# Fitting a helical minibinder to Cupin

The surface this binder covers on Cupin is a stretch of beta strands, rich in valine and leucine, bordered by loops and a helix. Polar side chains interrupt the greasy ones, and charged residues sit around the edges.

The target sequence: MSSDSDSDGDTGLDEYAAALADPGLEPGDGEVETAELVVTDDVLVKAFALGPGAELEAHDHPDSTNVFHVLEGTVTVVRGEDEEAIEAPGVVRHDRGVPHGARNETEETVIFTASLCPLPS

The starting binder, 73 residues long: SLTLEEEAIKIFDWIVKLFPDIEDPKILKYLLFAGLISLGLYLIRKSGDIKKAKKAIDAVKKEFKDELKDVFR

A model of the two together, with the target as the first chain:
């Protein structure tokens, strides 16, 4: 085979394909499961799956921009004293120093990613 | 209704517009990369078809070539 297309590291396609091999997150009631999709010196992308009634305690990231991408279900995002329900597909941007957390107040699985840049220590 | 490719392009346009105030091109690059990864996973779970999801992502990469040029070098 003399004409195969080379997929080199410049495209990022191989790393992307690995992330697309869905880690099969299947949380039980009240459970949180996670998978690290991308971990580099510069960025973290981490998937979270929340079973019915699960919650993720609010944290802030004083040195990072944090973005939630809601992929499945409806997540209740907690930002300080405010709450907002966000249905997939959705996105919430949390600037530095803004506390953020998440709850699943539904009877279905909620899937979202958290993306942090720059990566916290 | 929208095809998977058309939906993916619509969602990524929304993601690109999320960061109008990010001036550091390095940070913007990584946030767009993270958005593309998240979109890919969304498409896989929505469609149940990894080949369709990859094809839709290829359409997004083509449509947003200028925005993504530094992501994939």
């Amino acid at each position: 085979m003399s004409s195969d297309s080379d997929s080199d590291g410049d495209t990022g396609l191989d790393e992307y394909a690995a992330a697309l091999a869905d880690p099969g997150l299947e949380p039980g009631d009240g459970e949180v499961e996670t998978a690290e999709l991308v971990v580099t010196d510069d960025v973290l992308v981490k998937a979270f799956a929340l079973g019915p009634g699960a919650e993720l305690e609010a944290h802030d990231h004083p040195d990072s921009t944090n973005v939630f991408h809601v992929l499945e279900g409806t997540v209740t995002v907690v930002r300080g004293e405010d709450e907002e329900a966000i249905e997939a597909p959705g996105v919430v941007r949390h600037d530095r120093g803004v506390p953020h957390g998440a709850r699943n107040e539904t009877e279905e699985t909620v899937i979202f990613t958290a993306s942090l840049c720059p990566l916290p220590s | 209704s929208l095809t998977l490719e058309e939906e993916a392009i619509k969602i990524f346009d929304w993601i690109v517009k999320l960061f109008p105030d990010i001036e550091d091109p390095k940070i913007l690059k990584y946030l767009l990369f993270a958005g593309l990864i998240s979109l890919g996973l969304y498409l896989i779970r929505k469609s149940g078809d990894i080949k369709k999801a990859k094809k839709a992502i290829d359409a997004v990469k083509k449509e947003f070539k200028d925005e993504l040029k530094d992501v994939f070098r």

All structures and outcomes here are computed predictions, not measurements. Each trial makes one or two substitutions in the template, the best design so far, which is replaced only when a variant improves on it.

## Helix 2, the loop before it and helix 4

The first trial, L41I, changes a helix 2 leucine that rests against the target's Asp22 and Leu71. The modeled complex suggests that binding is essentially unchanged. Isoleucine keeps Leu71 and trades Asp22 for the target's Leu20, so either aliphatic shape seems to fit.

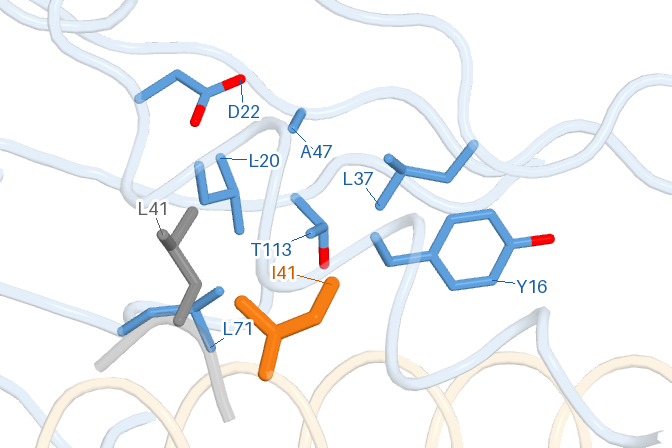
L41I, with the old side chain in gray, the new in orange, and target residues including Leu20, Asp22 and Leu71 in blue. These views use one predicted model apiece and draw its polar contacts as dashes; only those that persist from model to model count as bonds in the text.

F19L replaces a loop phenylalanine that lies against the target's Val67 and Arg93. With this substitution, the complex is predicted to form less readily. Leucine only grazes those residues, probably because it lacks the ring's reach and flat face.

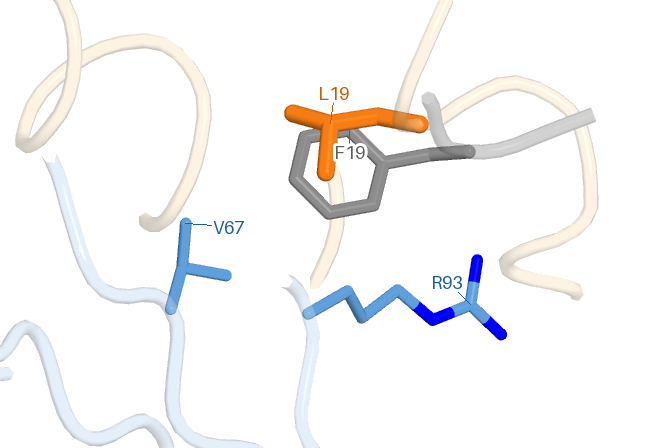
F19L beside target Val67 and Arg93.

K65P alters a helix 4 lysine that has no lasting contact with the target. Predicted binding surpasses that of the template, and K65P is carried forward. Proline makes no lasting contact either, so the contacts do not explain the gain.

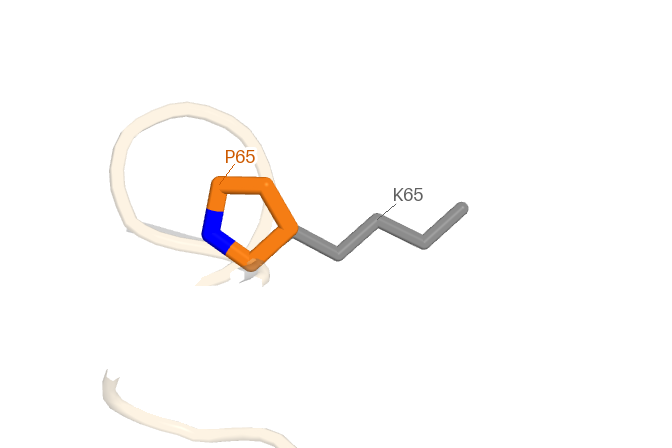
K65P, with the old binder laid onto the new pose and no target residue close enough to draw.

F19L is now made in the Pro65 template, where the phenylalanine touches the target's Thr65, Val67 and Arg93. The model suggests that it loosens binding. Leucine again hardly reaches Val67 and Arg93, and new contacts elsewhere apparently fail to compensate.

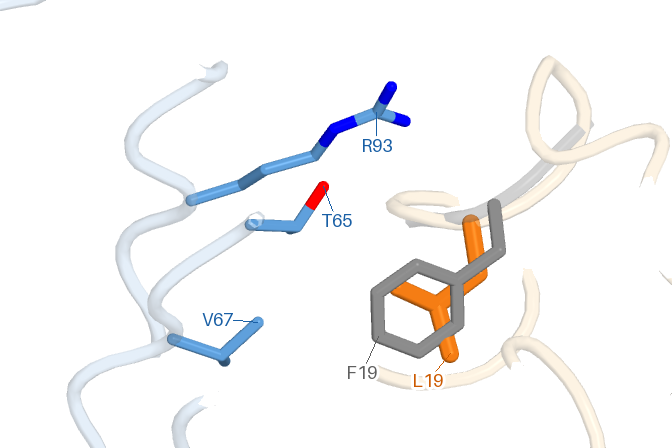
F19L beside target Thr65, Val67 and Arg93.

In the same loop, I22L changes an isoleucine that brushes the target's Thr65 and Arg93. The complex is expected to form less readily. Leucine brushes only Arg93, and the binder's Leu41 loses the target's Leu71. Isoleucine's branching near the backbone may help shape this loop.

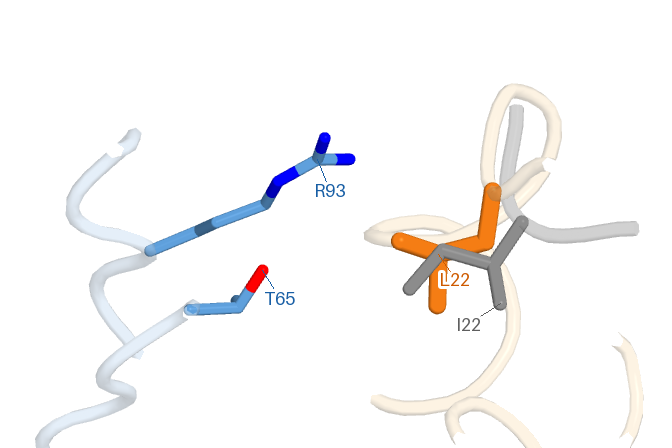
I22L near target Thr65 and Arg93.

## Along the face of helix 2

I37T replaces an isoleucine that leans on Tyr16 in the target's helix. Predicted binding falls far behind the template's. Threonine keeps Tyr16, adds a backbone hydrogen bond to it, and meets the target's Leu37, Val38 and Val45. Those extra neighbors are greasy, and burying a hydroxyl among them probably costs more than the contacts return.

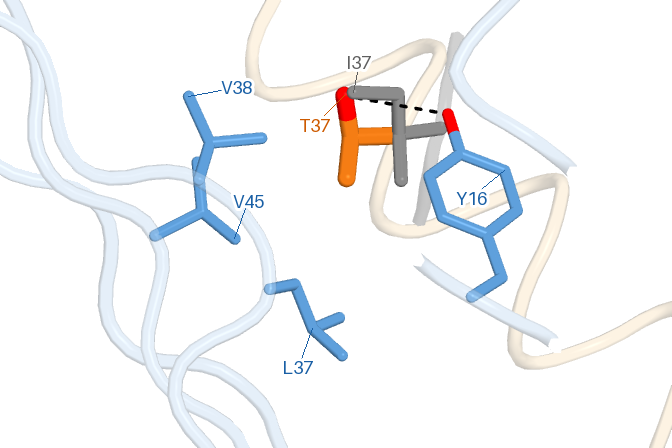
I37T among target Tyr16, Leu37, Val38 and Val45.

L41Y puts a ring in place of the leucine, which in this template touches the target's Tyr16, Leu20 and Leu71. The modeled complex points to looser binding. Tyrosine loses Tyr16 but spreads onto the target's Pro23, Leu37, Ile111 and Thr113. It may be too bulky or too polar for a site that accepts leucine and isoleucine.

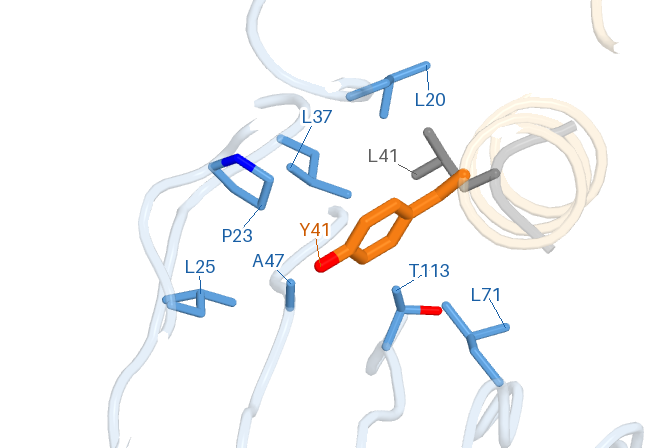
L41Y among target residues including Leu20, Pro23, Leu37 and Leu71.

The next trial pairs Y30N with I37V. The binder's Tyr30 hydrogen-bonds to the target's Asp42 and lies against Val43 and Cys117, while its Ile37 touches the target's Tyr16. The complex is predicted to form more readily, and both substitutions join the template.

Asparagine keeps Val43 and Cys117 but gives up Asp42. Valine meets the target's Tyr16, Leu37 and Val38, much as threonine does but without a hydroxyl, and the binder's Leu36 and Ile57 also settle onto Tyr16. Closer packing around that ring may help, though neither substitution can be credited alone.

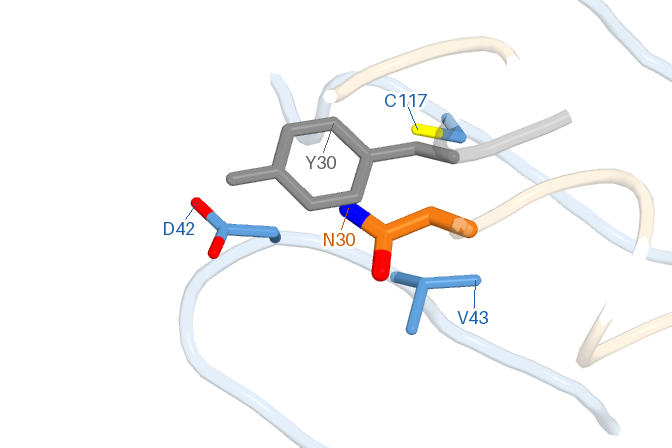
Y30N beside target Asp42, Val43 and Cys117.

## Helix 1, its loop and the binder's tail

I15T changes a helix 1 isoleucine that sits against the target's His69. Predicted binding exceeds the template's, so Thr15 is kept. Threonine hydrogen-bonds to the histidine, which likely explains the gain: this small polar side chain has a polar partner within reach.

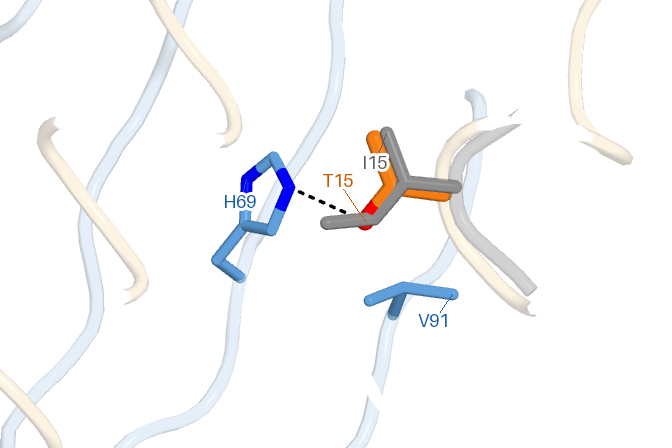
I15T beside target His69 and Val91.

R73Q alters the binder's terminal arginine, which skims the target's Asp8 and Gly9. The model suggests no real change in binding. Glutamine skims the target's Thr11 instead, as might be expected of a loosely held tail.

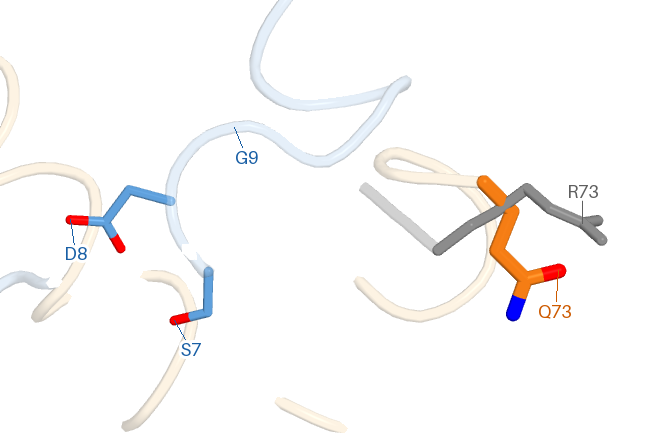
R73Q near target Ser7, Asp8 and Gly9.

F19S swaps the loop phenylalanine, still against the target's Thr65, Val67 and Arg93, for serine. The complex is expected to form far less readily. Serine holds no lasting contact with the target, and presumably leaves bare the patch that the ring covers.

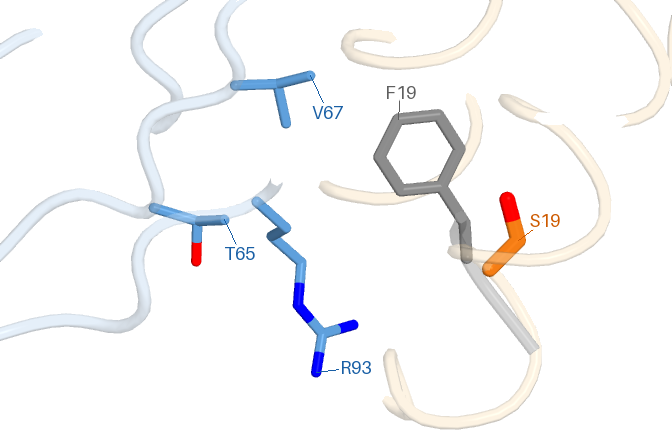
F19S with target Thr65, Val67 and Arg93.

W14K replaces a helix 1 tryptophan resting on the target's Pro89. Predicted binding resembles that of the template, which keeps its tryptophan. Lysine only brushes the target's Pro89 and Val91, suggesting that the large ring contributes little here.

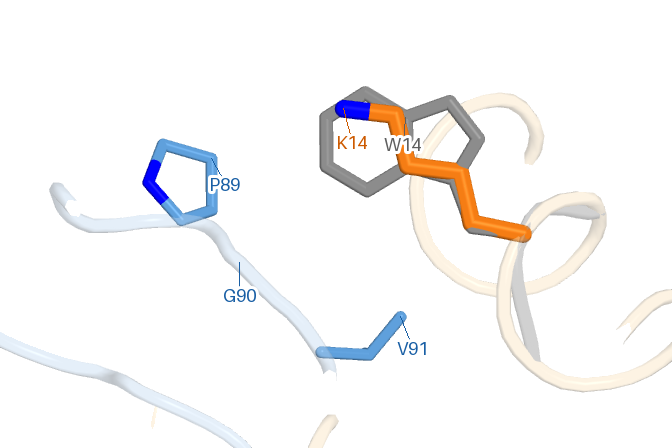
W14K near target Pro89, Gly90 and Val91.

## Across the target's helix and strands

F33Y adds a hydroxyl to a helix 2 ring that touches the target's Glu15, Tyr16 and Val38. The modeled complex indicates about the same binding, and the template stands. Tyrosine loses Glu15 but holds Tyr16 and Val38, so either ring seems to serve.

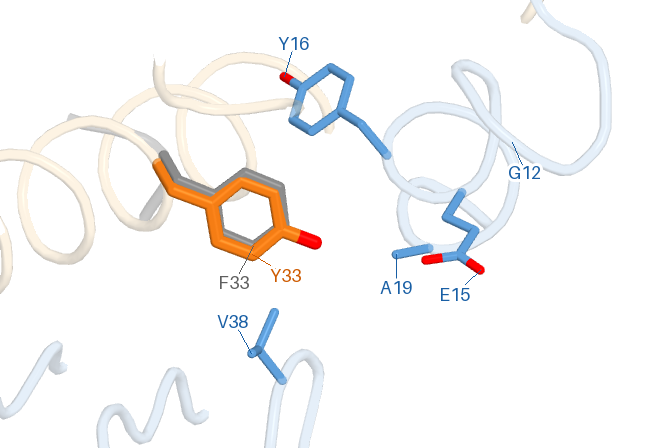
F33Y among target residues including Glu15, Tyr16 and Val38.

L18D and I57L come together. Leu18, in binder helix 1, touches the target's Val67 and Val91 and makes a backbone hydrogen bond to Arg93, while Ile57, in binder helix 3, touches the target's Tyr16. The complex is predicted to form much less readily.

Aspartate keeps Val91 and the backbone bond but loses Val67, and the binder's neighboring Phe19 slips off the target's Thr65 and Arg93. The new Leu57 touches the target's Tyr16 and Leu20. A charge against valines is the likelier culprit, but this trial cannot separate the two substitutions.

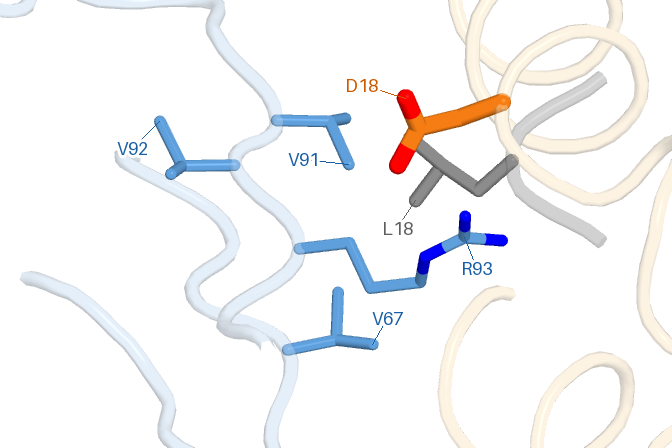
L18D beside target Val67, Val91, Val92 and Arg93.

F19Y gives a hydroxyl to the loop ring lying on the target's Thr65, Val67 and Arg93. Computed binding is close to the template's, so phenylalanine stays. Tyrosine preserves those contacts. Set beside leucine and serine, it suggests that the aromatic ring is what counts.

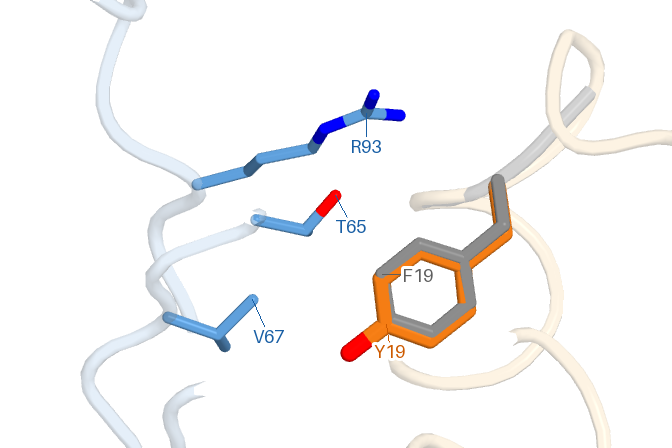
F19Y beside target Thr65, Val67 and Arg93.

L31E changes a helix 2 leucine that touches the target's Thr65 and Cys117. The model suggests much looser binding. Glutamate retains only Cys117, and the binder's Phe19 and Phe33 both lose contacts. A carboxylate is probably costly to pull out of water here, and may unsettle the surrounding packing.

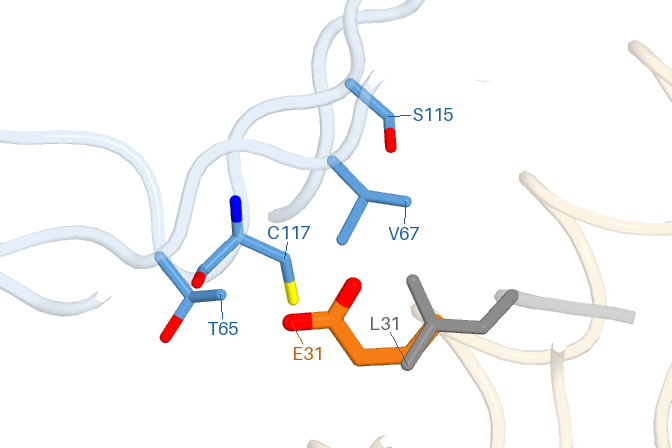
L31E among target Thr65, Val67, Ser115 and Cys117.

## Around the target's His69

T15F replaces the threonine that hydrogen-bonds to the target's His69. The complex is expected to form far less readily. Phenylalanine rests on the histidine without that bond, and the binder's Leu18 loses the target's Val67. Like isoleucine, it offers no polar partner, and its bulk may add crowding.

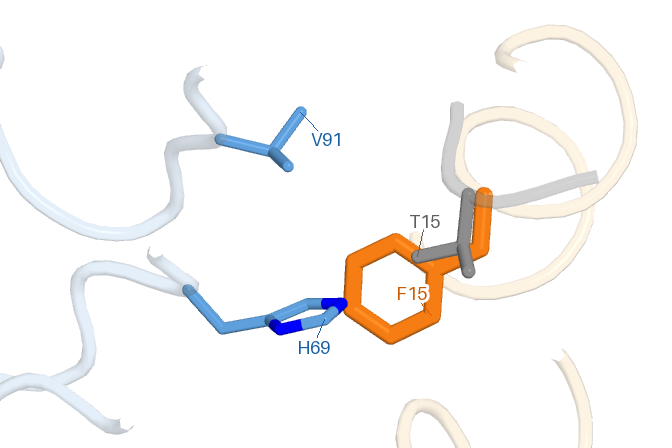
T15F beside target His69 and Val91.

G35H and I57G change a helix 2 glycine that just reaches the target's His69 and the helix 3 isoleucine on the target's Tyr16. Predicted binding trails the template's by a wide margin. The new histidine touches and hydrogen-bonds to His69, but Gly57 scarcely reaches Tyr16. The binder's Phe33 also loses Tyr16, and its Phe19 and Leu31 lose the target's Thr65. Crowding at position 35, lost packing at 57 or a glycine-weakened helix could each contribute.

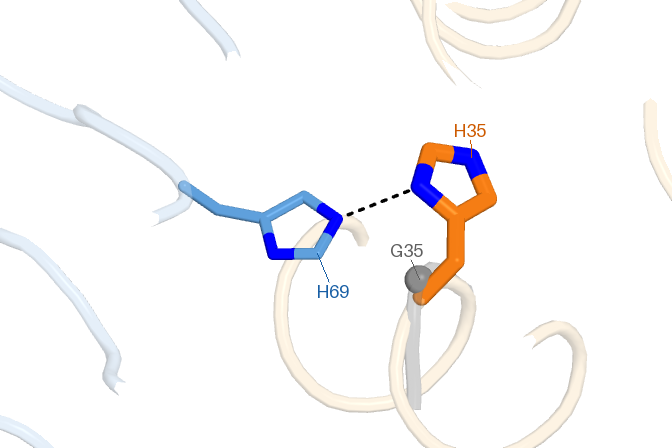
G35H beside target His69.

## What this surface wants

The best design carries I15T, Y30N, I37V and K65P, and its predicted binding is far better than the starting binder's.

Its sequence: SLTLEEEAIKIFDWTVKLFPDIEDPKILKNLLFAGLVSLGLYLIRKSGDIKKAKKAIDAVKKEFPDELKDVFR

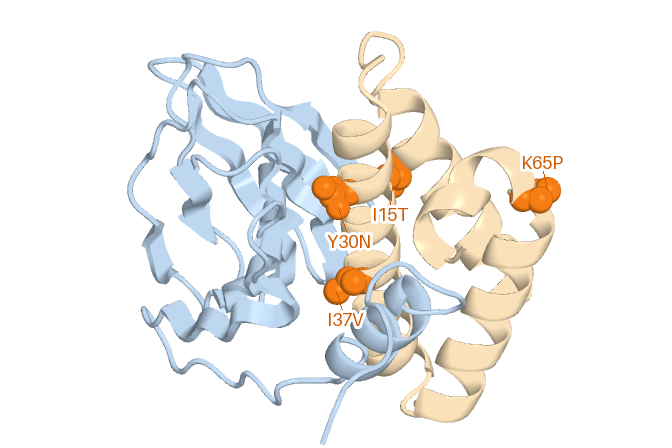
The final complex, with the target in pale blue, the binder in pale orange and side chains that differ from the start as orange spheres.

Over the target's strands, the predictions favor an aromatic ring, phenylalanine or tyrosine, at binder position 19 and a small hydrogen-bonding threonine at 15, facing the target's His69. They also favor keeping isoleucine at 22, leucine at 31 and probably leucine at 18.

Toward the target's Tyr16 and Leu20, they favor aliphatic side chains: valine or isoleucine at binder position 37, and leucine or isoleucine at 41. Either phenylalanine or tyrosine serves at 33. Support for the binder's Asn30, Gly35, Val37 and Ile57 comes only from paired substitutions, and the benefit of Pro65 is unexplained. Untested polar links complete the modeled interface, with the binder's Asp21 meeting the target's Arg93, its Lys26 meeting Asp42, its Ser38 meeting Thr113, and its Arg45 meeting Asp22 and Glu72.

Binder positions 14 and 73 tolerate the changes tried. The predictions argue against losing the ring at 19, placing a hydroxyl at 37, putting an acid at 31 or probably 18, and adding a bulky ring at 15 or 41. On this surface, they reward a side chain that matches its neighbors in size and polarity more than one that simply touches more of them.